# Editing a nanobody against an RloB domain

A phenylalanine ends the target's chain, and it lies beside a patch of leucine, proline and further phenylalanines bordered by charged residues. This site, on an RloB domain-containing protein from an unclassified Helicobacter, was the subject of a series of edits to a nanobody. All structures and effects on binding were computed by a prediction model rather than measured.

Target sequence: MSSNPKNIRKIFILCEGKTEEIYLKGLFDGFLPSSRYALNSTKKNSYKNFQYLIQRSEKLYDIFIVIMDLDRAKADETEYKHLEKLISVIKKRKNKSHIFLTHSNFEDWLRHHFKPPIKKEKLAEKLGCKDTGELKSKEDIFQIIQNTGGSIENAEKYFKDLALFCDKDLNIHKNNKNSLQSNLFYFRKHIEAIF

Starting nanobody: DVQLVESGGGLVQPGGSLRLSCAYSGSVYNIRAVDWYRQAPGKERELVAGITTDVKTEADSTNYADSVKGRFTISRDSAKNTVYLQMNSLKPEDTAVYYCNAEKRLLTGSKYYWGQGTQVTVSS

A model of the two together, with the target as the first chain:
Amino acid sequence: MSSNPKNIRKIFILCEGKTEEIYLKGLFDGFLPSSRYALNSTKKNSYKNFQYLIQRSEKLYDIFIVIMDLDRAKADETEYKHLEKLISVIKKRKNKSHIFLTHSNFEDWLRHHFKPPIKKEKLAEKLGCKDTGELKSKEDIFQIIQNTGGSIENAEKYFKDLALFCDKDLNIHKNNKNSLQSNLFYFRKHIEAIF
Amino acid sequence: DVQLVESGGGLVQPGGSLRLSCAYSGSVYNIRAVDWYRQAPGKERELVAGITTDVKTEADSTNYADSVKGRFTISRDSAKNTVYLQMNSLKPEDTAVYYCNAEKRLLTGSKYYWGQGTQVTVSS
């Protein structure tokens, strides 16, 4: 007589674009069954919209993971304040919910899976695509990276070495938006630590 | 971390039976495979039987060394985080320390864990 497992964690992962969604789907393949997580990207990539999506989903999921671009907050003080609020909302959950910020864009993360990193204009070709448009619809991005000599560890090391503060928890100092840095290189170990 | 504890070994006469248990605890959500190995004095450690769970379907598959097929059965009780090795028709050649090995799947790659072993002695 097998009972319902009471400790199945349900994770909701929010990211900015289809390329991120496809990459993450490949990364999670064989790690978690699809019943244990939802993975969504959205056309509306504001920090405020991501906060709204978390609120709408709170009854269905235990842990929220957000992957978003830091540069929007660096360019716009209103977006910075929205990011501060989103970070606060996530931290108040007092669980493994977390925000991961990309340095520059997600294509830079992909390029640095290779050593030496693939030049920006050559990324699509390396991944078997005609151009960057096809790359955004390529359903096996992570598998291609693995099969052609790339590794997530390469990207993790590169961006960790680039970071000035290595602040996984995105501690915000009042009136200093330059204190925020990419923490995406913590993502893999953070996810593994949930389980 | 994952901890493995084997139990159920002992002394048994030829033709007898034993049931070994491998209980795993700790961060055990993604244990993908549990294998039994054995090592007799002066010999290399050899695979005896393994059970692997497909993450997507949750179906188990098993494999056995030729020397134990038809005599040994591996099974899993996921509610108890335990893998069993039922050993029937035991022979003196089955005398060894039996170890369990667990594979925990990570996002990239795996980690492997070993138990301390349990002695099985088949002797008249």
């Amino acid at each position: 007589m097998s009972s319902n497992p009471k400790n199945i964690r349900k994770i909701f992962i929010l990211c900015e674009g289809k390329t991120e969604e496809i990459y993450l789907k490949g990364l999670f393949d064989g790690f978690l069954p699809s019943s244990r997580y939802a993975l969504n990207s959205t056309k509306k990539n504001s920090y405020k919209n991501f906060q709204y999506l978390i609120q709408r989903s709170e009854k269905l999921y235990d842990i929220f993971i957000v992957i978003m671009d830091l540069d929007r907050a660096k360019a716009d003080e209103t977006e910075y304040k929205h990011l501060e609020k989103l970070i606060s909302v996530i931290k108040k959950r007092k669980n493994k919910s977390h925000i991961f910020l990309t340095h520059s864009n997600f294509e830079d993360w992909l390029r640095h899976h290779f050593k030496p990193p693939i030049k920006k204009e050559k990324l699509a070709e390396k991944l078997g695509c005609k151009d960057t448009g096809e790359l955004k619809s390529k359903e096996d991005i992570f598998q291609i990276i693995q099969n052609t000599g790339g590794s997530i560890e390469n990207a993790e090391k590169y961006f960790k070495d680039l970071a000035l503060f290595c602040d996984k928890d995105l501690n915000i100092h009042k009136n200093n938006k330059n204190s925020l840095q990419s923490n995406l290189f913590y993502f893999r170990k953070h996810i593994e630590a949930i389980f | 971390d994952v901890q493995l504890v084997e139990s159920g070994g002992g002394l048994v006469q030829p033709g007898g039976s034993l049931r070994l248990s491998c209980a795993y605890s700790g961060s055990v959500y993604n244990i993908r495979a549990v294998d039994w190995y054995r090592q007799a004095p002066g010999k290399e450690r050899e695979l005896v039987a393994g059970i692997t769970t497909d993450v997507k379907t949750e179906a188990d598959s098993t494999n056995y060394a030729d020397s134990v097929k038809g005599r040994f059965t591996i099974s899993r009780d996921s509610a108890k985080n335990t893998v069993y090795l039922q050993m029937n028709s035991l022979k003196p050649e089955d005398t060894a320390v039996y170890y369990c090995n667990a594979e925990k799947r990570l996002l990239t790659g795996s980690k492997y864990y070993w138990g301390q072993g349990t002695q099985v002695t088949v002797s008249s």

Residues are numbered sequentially along each chain, without an antibody scheme. Each design was compared with the parent, the best design up to that point, and an edit was carried forward only where stated.

## Y29I

Binder Y29, in CDR1, packed against target L32, R36 and F195 and hydrogen-bonded to R36. Upon Y29I, the complex was predicted to form more readily.

Isoleucine packed on target N7, P33 and R36. The backbones of binder G26, V28 and I29 now hydrogen-bonded to target N7, and binder S27 bonded to the backbone of target F195. The smaller side chain probably let the loop settle closer. This design became the parent.

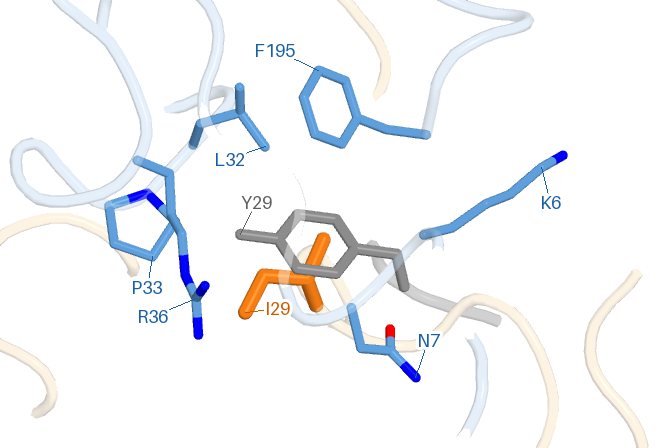
Y29I near target N7, P33, R36 and F195, with the old side chain gray, the new one orange and target residues blue. Throughout, dashed lines are the polar contacts of just the one model drawn; a bond that most other predictions lack is treated as absent in the text.

## G26R

Binder G26, in CDR1, reached target N7 through its backbone. Against the parent, G26R likely tied on predicted binding.

Arginine hydrogen-bonded to the backbone of target F195, and binder K56 gained a backbone bond with target S34. The loop's bonds to N7 were lost, as was the bond from binder S27, so gains and losses may have cancelled.

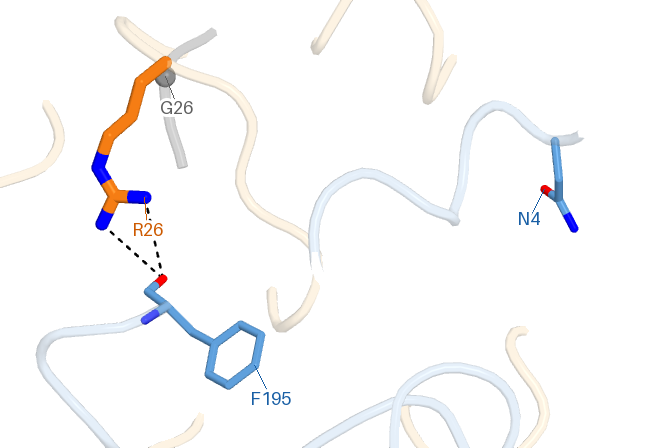
G26R with target N4 and F195.

## N30F

Consider N30F, at a CDR1 position where the parent's asparagine only grazed target F31 and F195. Predicted affinity was lowered.

Phenylalanine packed on target P33, but the loop's backbone bonds to target N7 disappeared. The ring may have found its contact at the expense of the loop's fit.

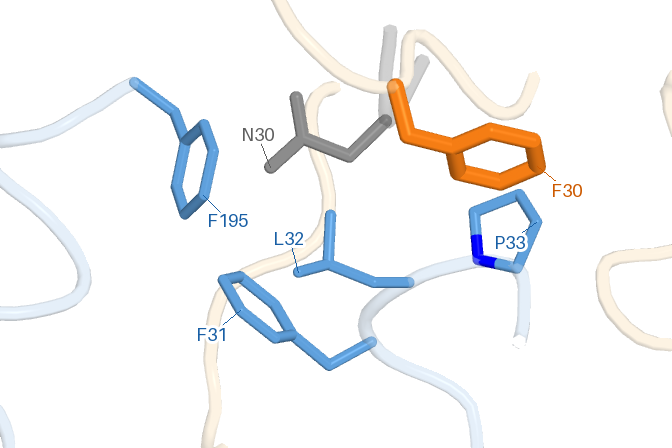
N30F with target F31, L32, P33 and F195.

## N30M

N30M put a flexible, nonpolar chain in place of the same lightly touching asparagine. The predicted outcome was far worse.

Methionine packed on target F31, L32 and F195, while binder G26, S27 and V28 lost their hydrogen bonds to the target. Extra hydrophobic contact was apparently no substitute for asparagine.

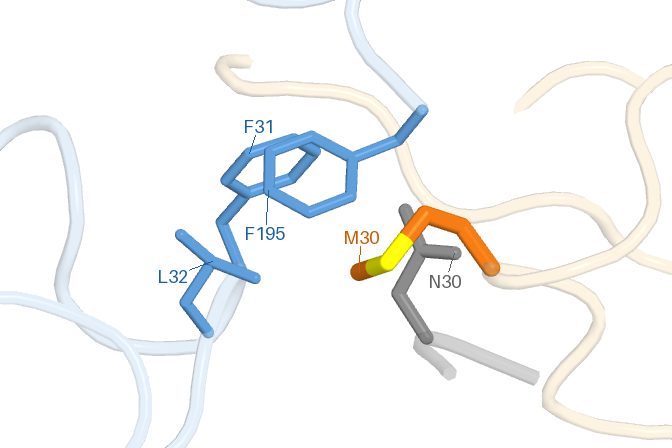
N30M with target F31, L32 and F195.

## L106R

Binder L106, in CDR3, lay against target E192. With L106R, affinity was expected to stay about where it was.

Arginine kept the packing and added a salt bridge to E192. Such pairs often yield little at a protein surface, since both charges must give up some contact with water.

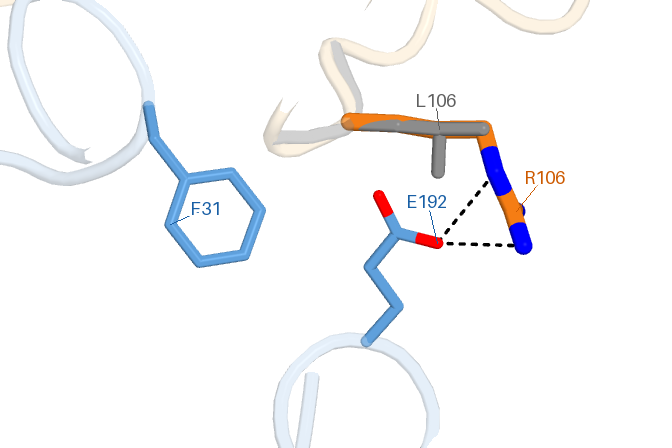
L106R with target F31 and E192.

## T108V

Binder T108, in CDR3, hydrogen-bonded to target R188. The modeled complex suggested that T108V loosened binding.

Valine only brushed its surroundings, including target F142 and R188, and CDR1 lost its bonds to target N7. Because valine resembles threonine in shape but lacks the hydroxyl, the missing bond to R188 was the likely cause.

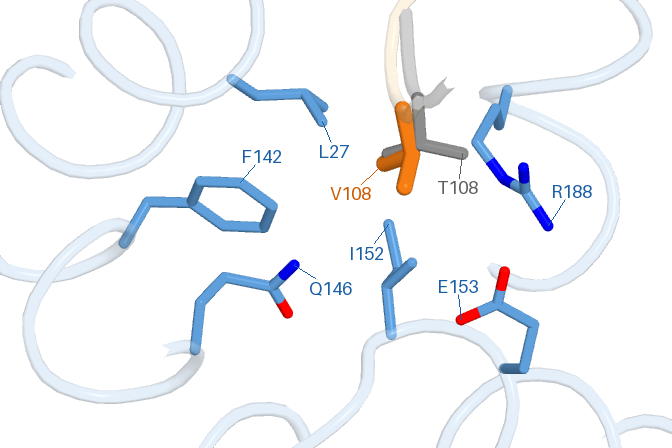
T108V with target L27, F142, Q146, I152, E153 and R188.

## R105S

Binder R105, in CDR3, hydrogen-bonded to the backbone of target G30. Upon R105S, the complex was predicted to form far less readily.

No reliable pose emerged, so there were no new contacts to inspect. Serine was presumably too short to replace arginine's reach.

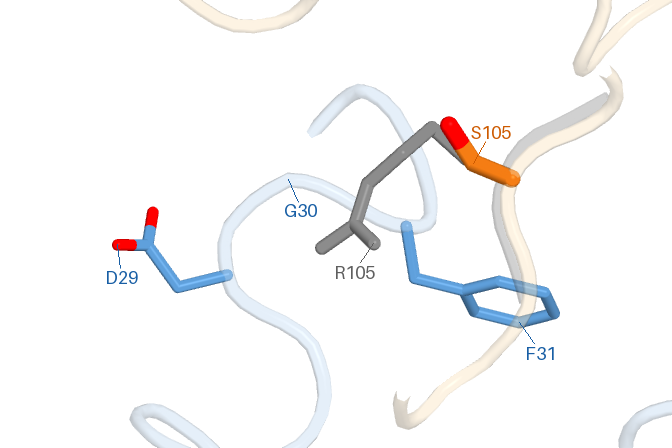
R105S with target D29, G30 and F31.

## N30G

N30G removed the binder side chain that skimmed target F31 and F195. Against the parent, it likely lost by a wide margin on predicted binding.

Glycine scarcely met F31, and binder G26, S27 and V28 again lost their hydrogen bonds. Bulk alone therefore could not explain the results at this position. Asparagine may have helped to shape CDR1.

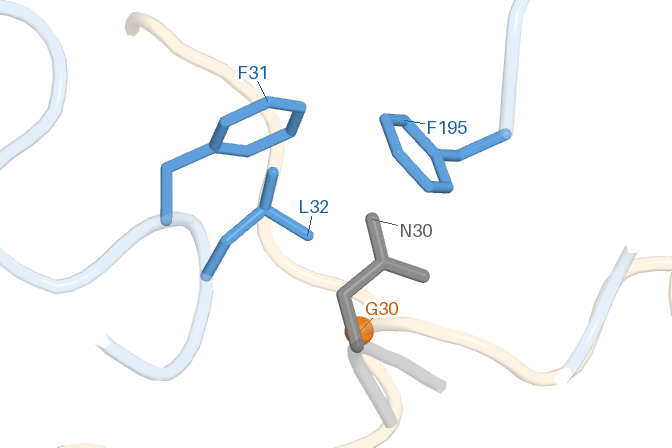
N30G with target F31, L32 and F195.

## G26T

Consider G26T, which added a branched side chain where the binder's backbone bonded to target N7. Predicted affinity fell.

Threonine made no lasting contact, and the loop's bonds to target N7 and F195 were lost. Arginine had caused similar losses but supplied a bond of its own, which may explain the difference.

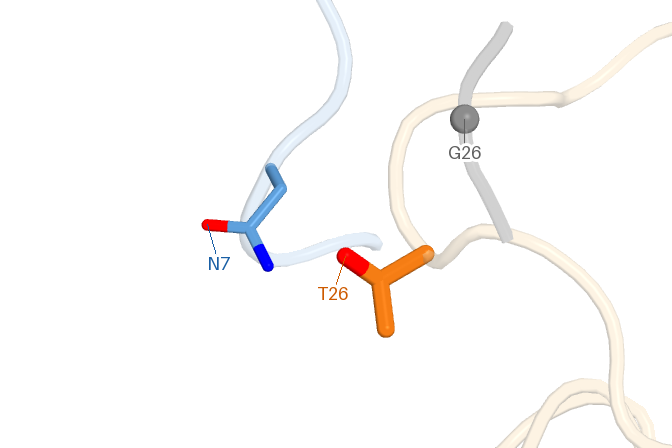
G26T with target N7, the old binder laid onto the new pose.

## L107V

Binder L107, in CDR3, nestled among target L27, F28, F31, R188, I191 and E192, and its backbone hydrogen-bonded to E192. For L107V, the prediction was far worse.

The model could not place the binder with confidence. Valine is shorter and branches nearer the backbone, so it probably could not fill this largely hydrophobic pocket.

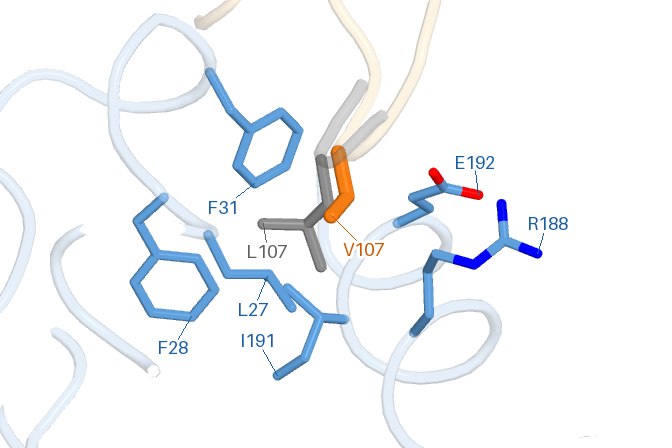
L107V with target L27, F28, F31, R188, I191 and E192.

## S27V

Binder S27, in CDR1, packed on target K6 and hydrogen-bonded to the backbone of target F195. With S27V, affinity was expected to remain about the same.

Valine packed on both residues, although binder K104 lost its own bond to the F195 backbone. Nonpolar contact seemed to make up for the lost polar ones.

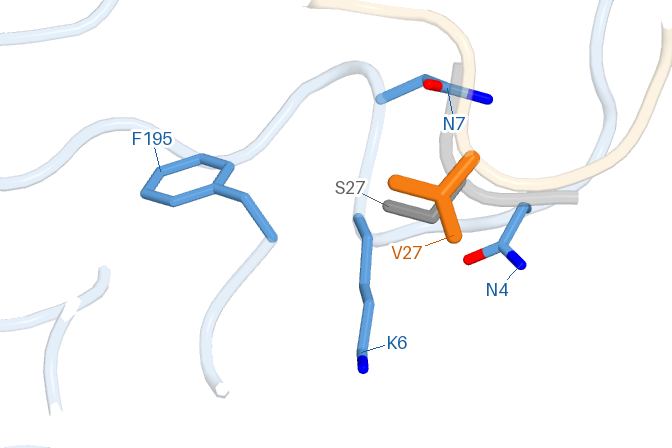
S27V with target N4, K6, N7 and F195.

## R105W

R105W replaced the binder arginine that bonded to the backbone of target G30. The modeling suggested much looser binding.

As with serine, no dependable pose was found. Neither a small side chain nor a large aromatic one served, which pointed to a need for arginine's flexible reach or charged tip.

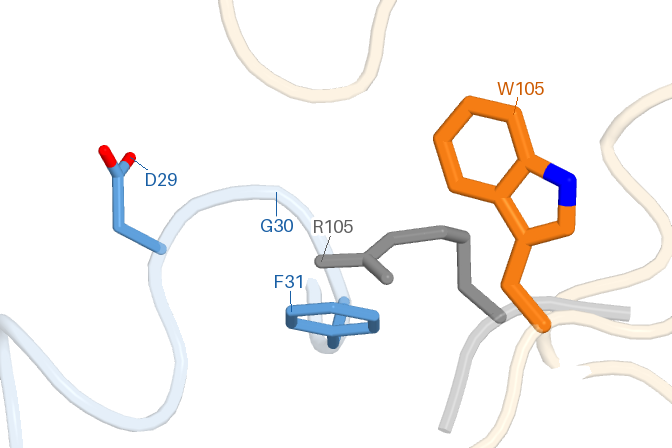
R105W with target D29, G30 and F31.

## L106G

L106G stripped away the binder side chain resting on target E192. The complex was then predicted to form less readily.

Glycine made only glancing contact with target F31 and E192. Binder T108 gained packing on target F142, but this apparently did not offset the lost contact or the added loop flexibility.

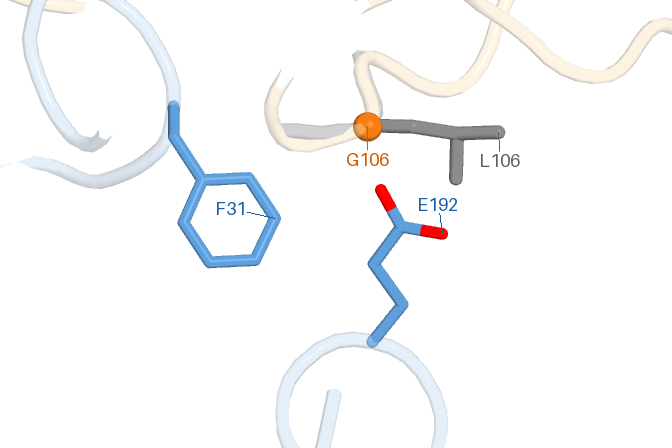
L106G with target F31 and E192.

## N30E

N30E introduced a negative charge where the binder's asparagine lightly met target F31 and F195. Against the parent, it likely lost heavily on predicted binding.

It gave no trustworthy pose. Aromatic, flexible, minimal and acidic replacements had all scored below asparagine, consistent with a role in loop shape, though its sparse contacts did not establish one.

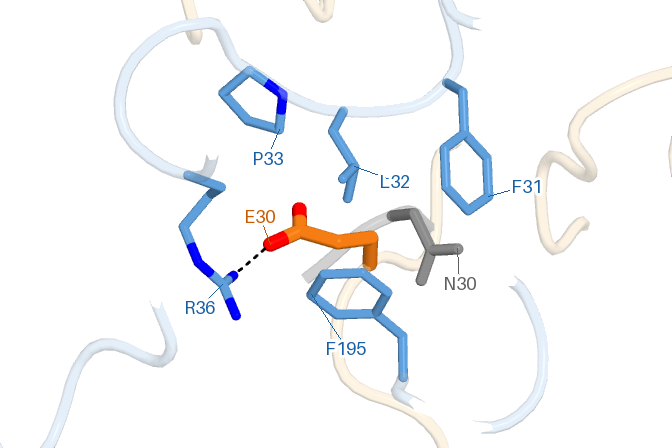
N30E with target F31, L32, P33, R36 and F195.

## V55G

Consider V55G, in CDR2, where the binder's valine packed on target G30, L32 and P33. Predicted affinity was sharply lowered.

Glycine hardly reached these residues, the binder shifted, and CDR1 lost its bonds to target N7. A nonpolar side chain here probably helped to hold the whole pose.

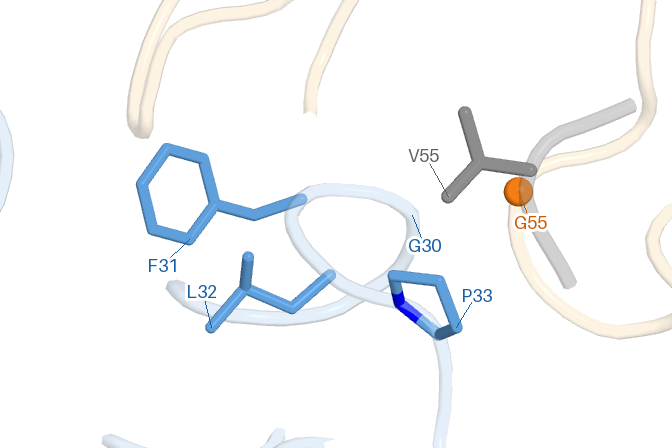
V55G with target G30, F31, L32 and P33.

## L106I

L106I exchanged the binder leucine on target E192 for its isomer. The predicted result was worse.

Isoleucine still packed on E192, so the contacts did not explain the loss. Taken with the arginine and glycine designs, it suggested a preference for a sizeable side chain without a branch next to the backbone.

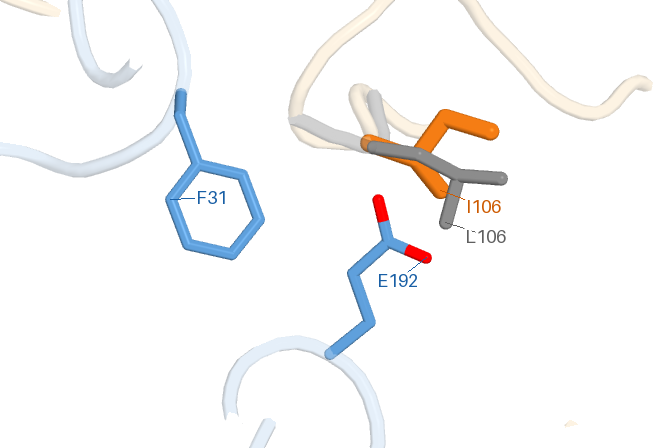
L106I with target F31 and E192.

## S27G

S27G removed the binder serine's side chain from beside target K6 and F195. Affinity was expected to decrease.

Glycine bonded to F195 backbone to backbone, but the K6 packing and the loop's bonds to target N7 vanished. Since valine had been tolerated, having a small side chain probably mattered more than having a hydroxyl.

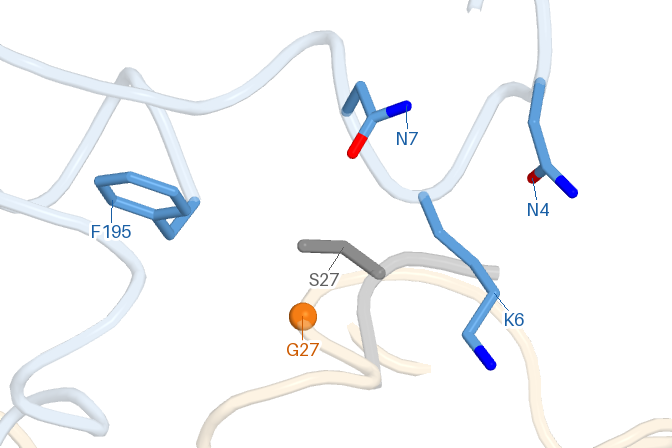
S27G with target N4, K6, N7 and F195.

## V55L

V55L lengthened the binder side chain that lay on target G30, L32 and P33. The modeled complex suggested that it tightened binding.

Leucine packed on P33 alone, and binder I29 gained contact with target F195. That contact had also appeared in poorer designs, so it could not explain the gain by itself. Leucine may simply have fitted the proline ring better. This edit was carried forward.

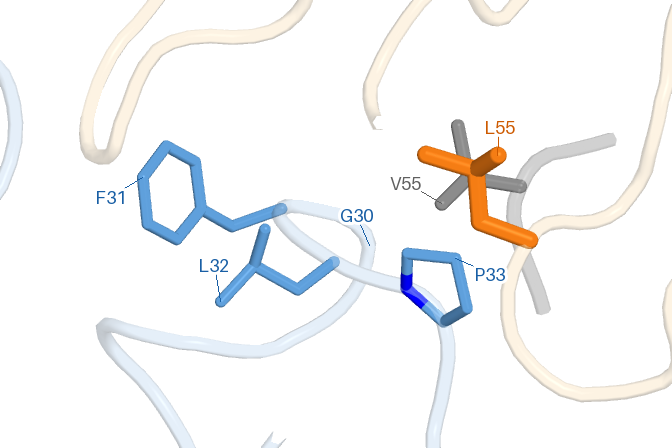
V55L with target G30, F31, L32 and P33.

## The resulting design

The best design was Y29I/V55L. It was predicted to bind far better than the starting nanobody, with moderate confidence in the modeled interface.

Final nanobody: DVQLVESGGGLVQPGGSLRLSCAYSGSVINIRAVDWYRQAPGKERELVAGITTDLKTEADSTNYADSVKGRFTISRDSAKNTVYLQMNSLKPEDTAVYYCNAEKRLLTGSKYYWGQGTQVTVSS

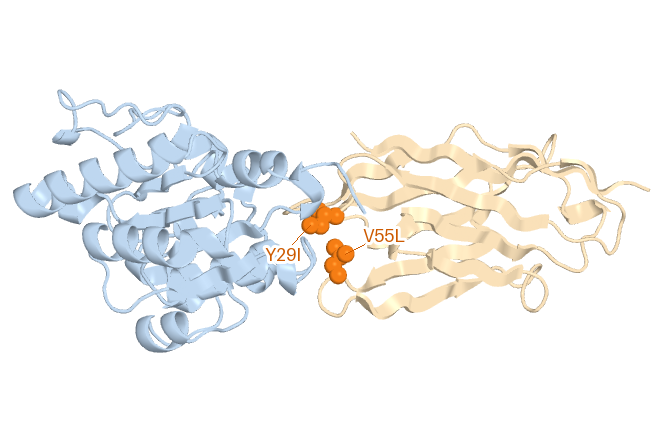
The final complex, with the target pale blue, the binder pale orange and the Y29I/V55L side chains as orange spheres.

## What the target wants from a binder

In CDR3, the predictions favored leucine at 107 for the pocket around target L27, F28, F31 and I191, arginine at 105 for the backbone of target G30, and threonine at 108 for target R188. Position 106 accepted leucine or arginine against target E192.

In CDR1, they favored isoleucine over tyrosine at 29, with the loop's backbone lying along target N7. Asparagine was preferred at 30 despite its slight contact, glycine or arginine at 26, and serine or valine at 27. In CDR2, leucine at 55 suited target P33, while binder K56 kept an untested salt bridge to target D29.

The predictions argued against shortening binder L107, replacing R105 or N30, or removing the hydroxyl of T108. They also disfavored glycine at 27, 55 or 106, threonine at 26 and isoleucine at 106. Added contacts alone were a poor guide, and the gains came from changing the size and shape of side chains already at the interface.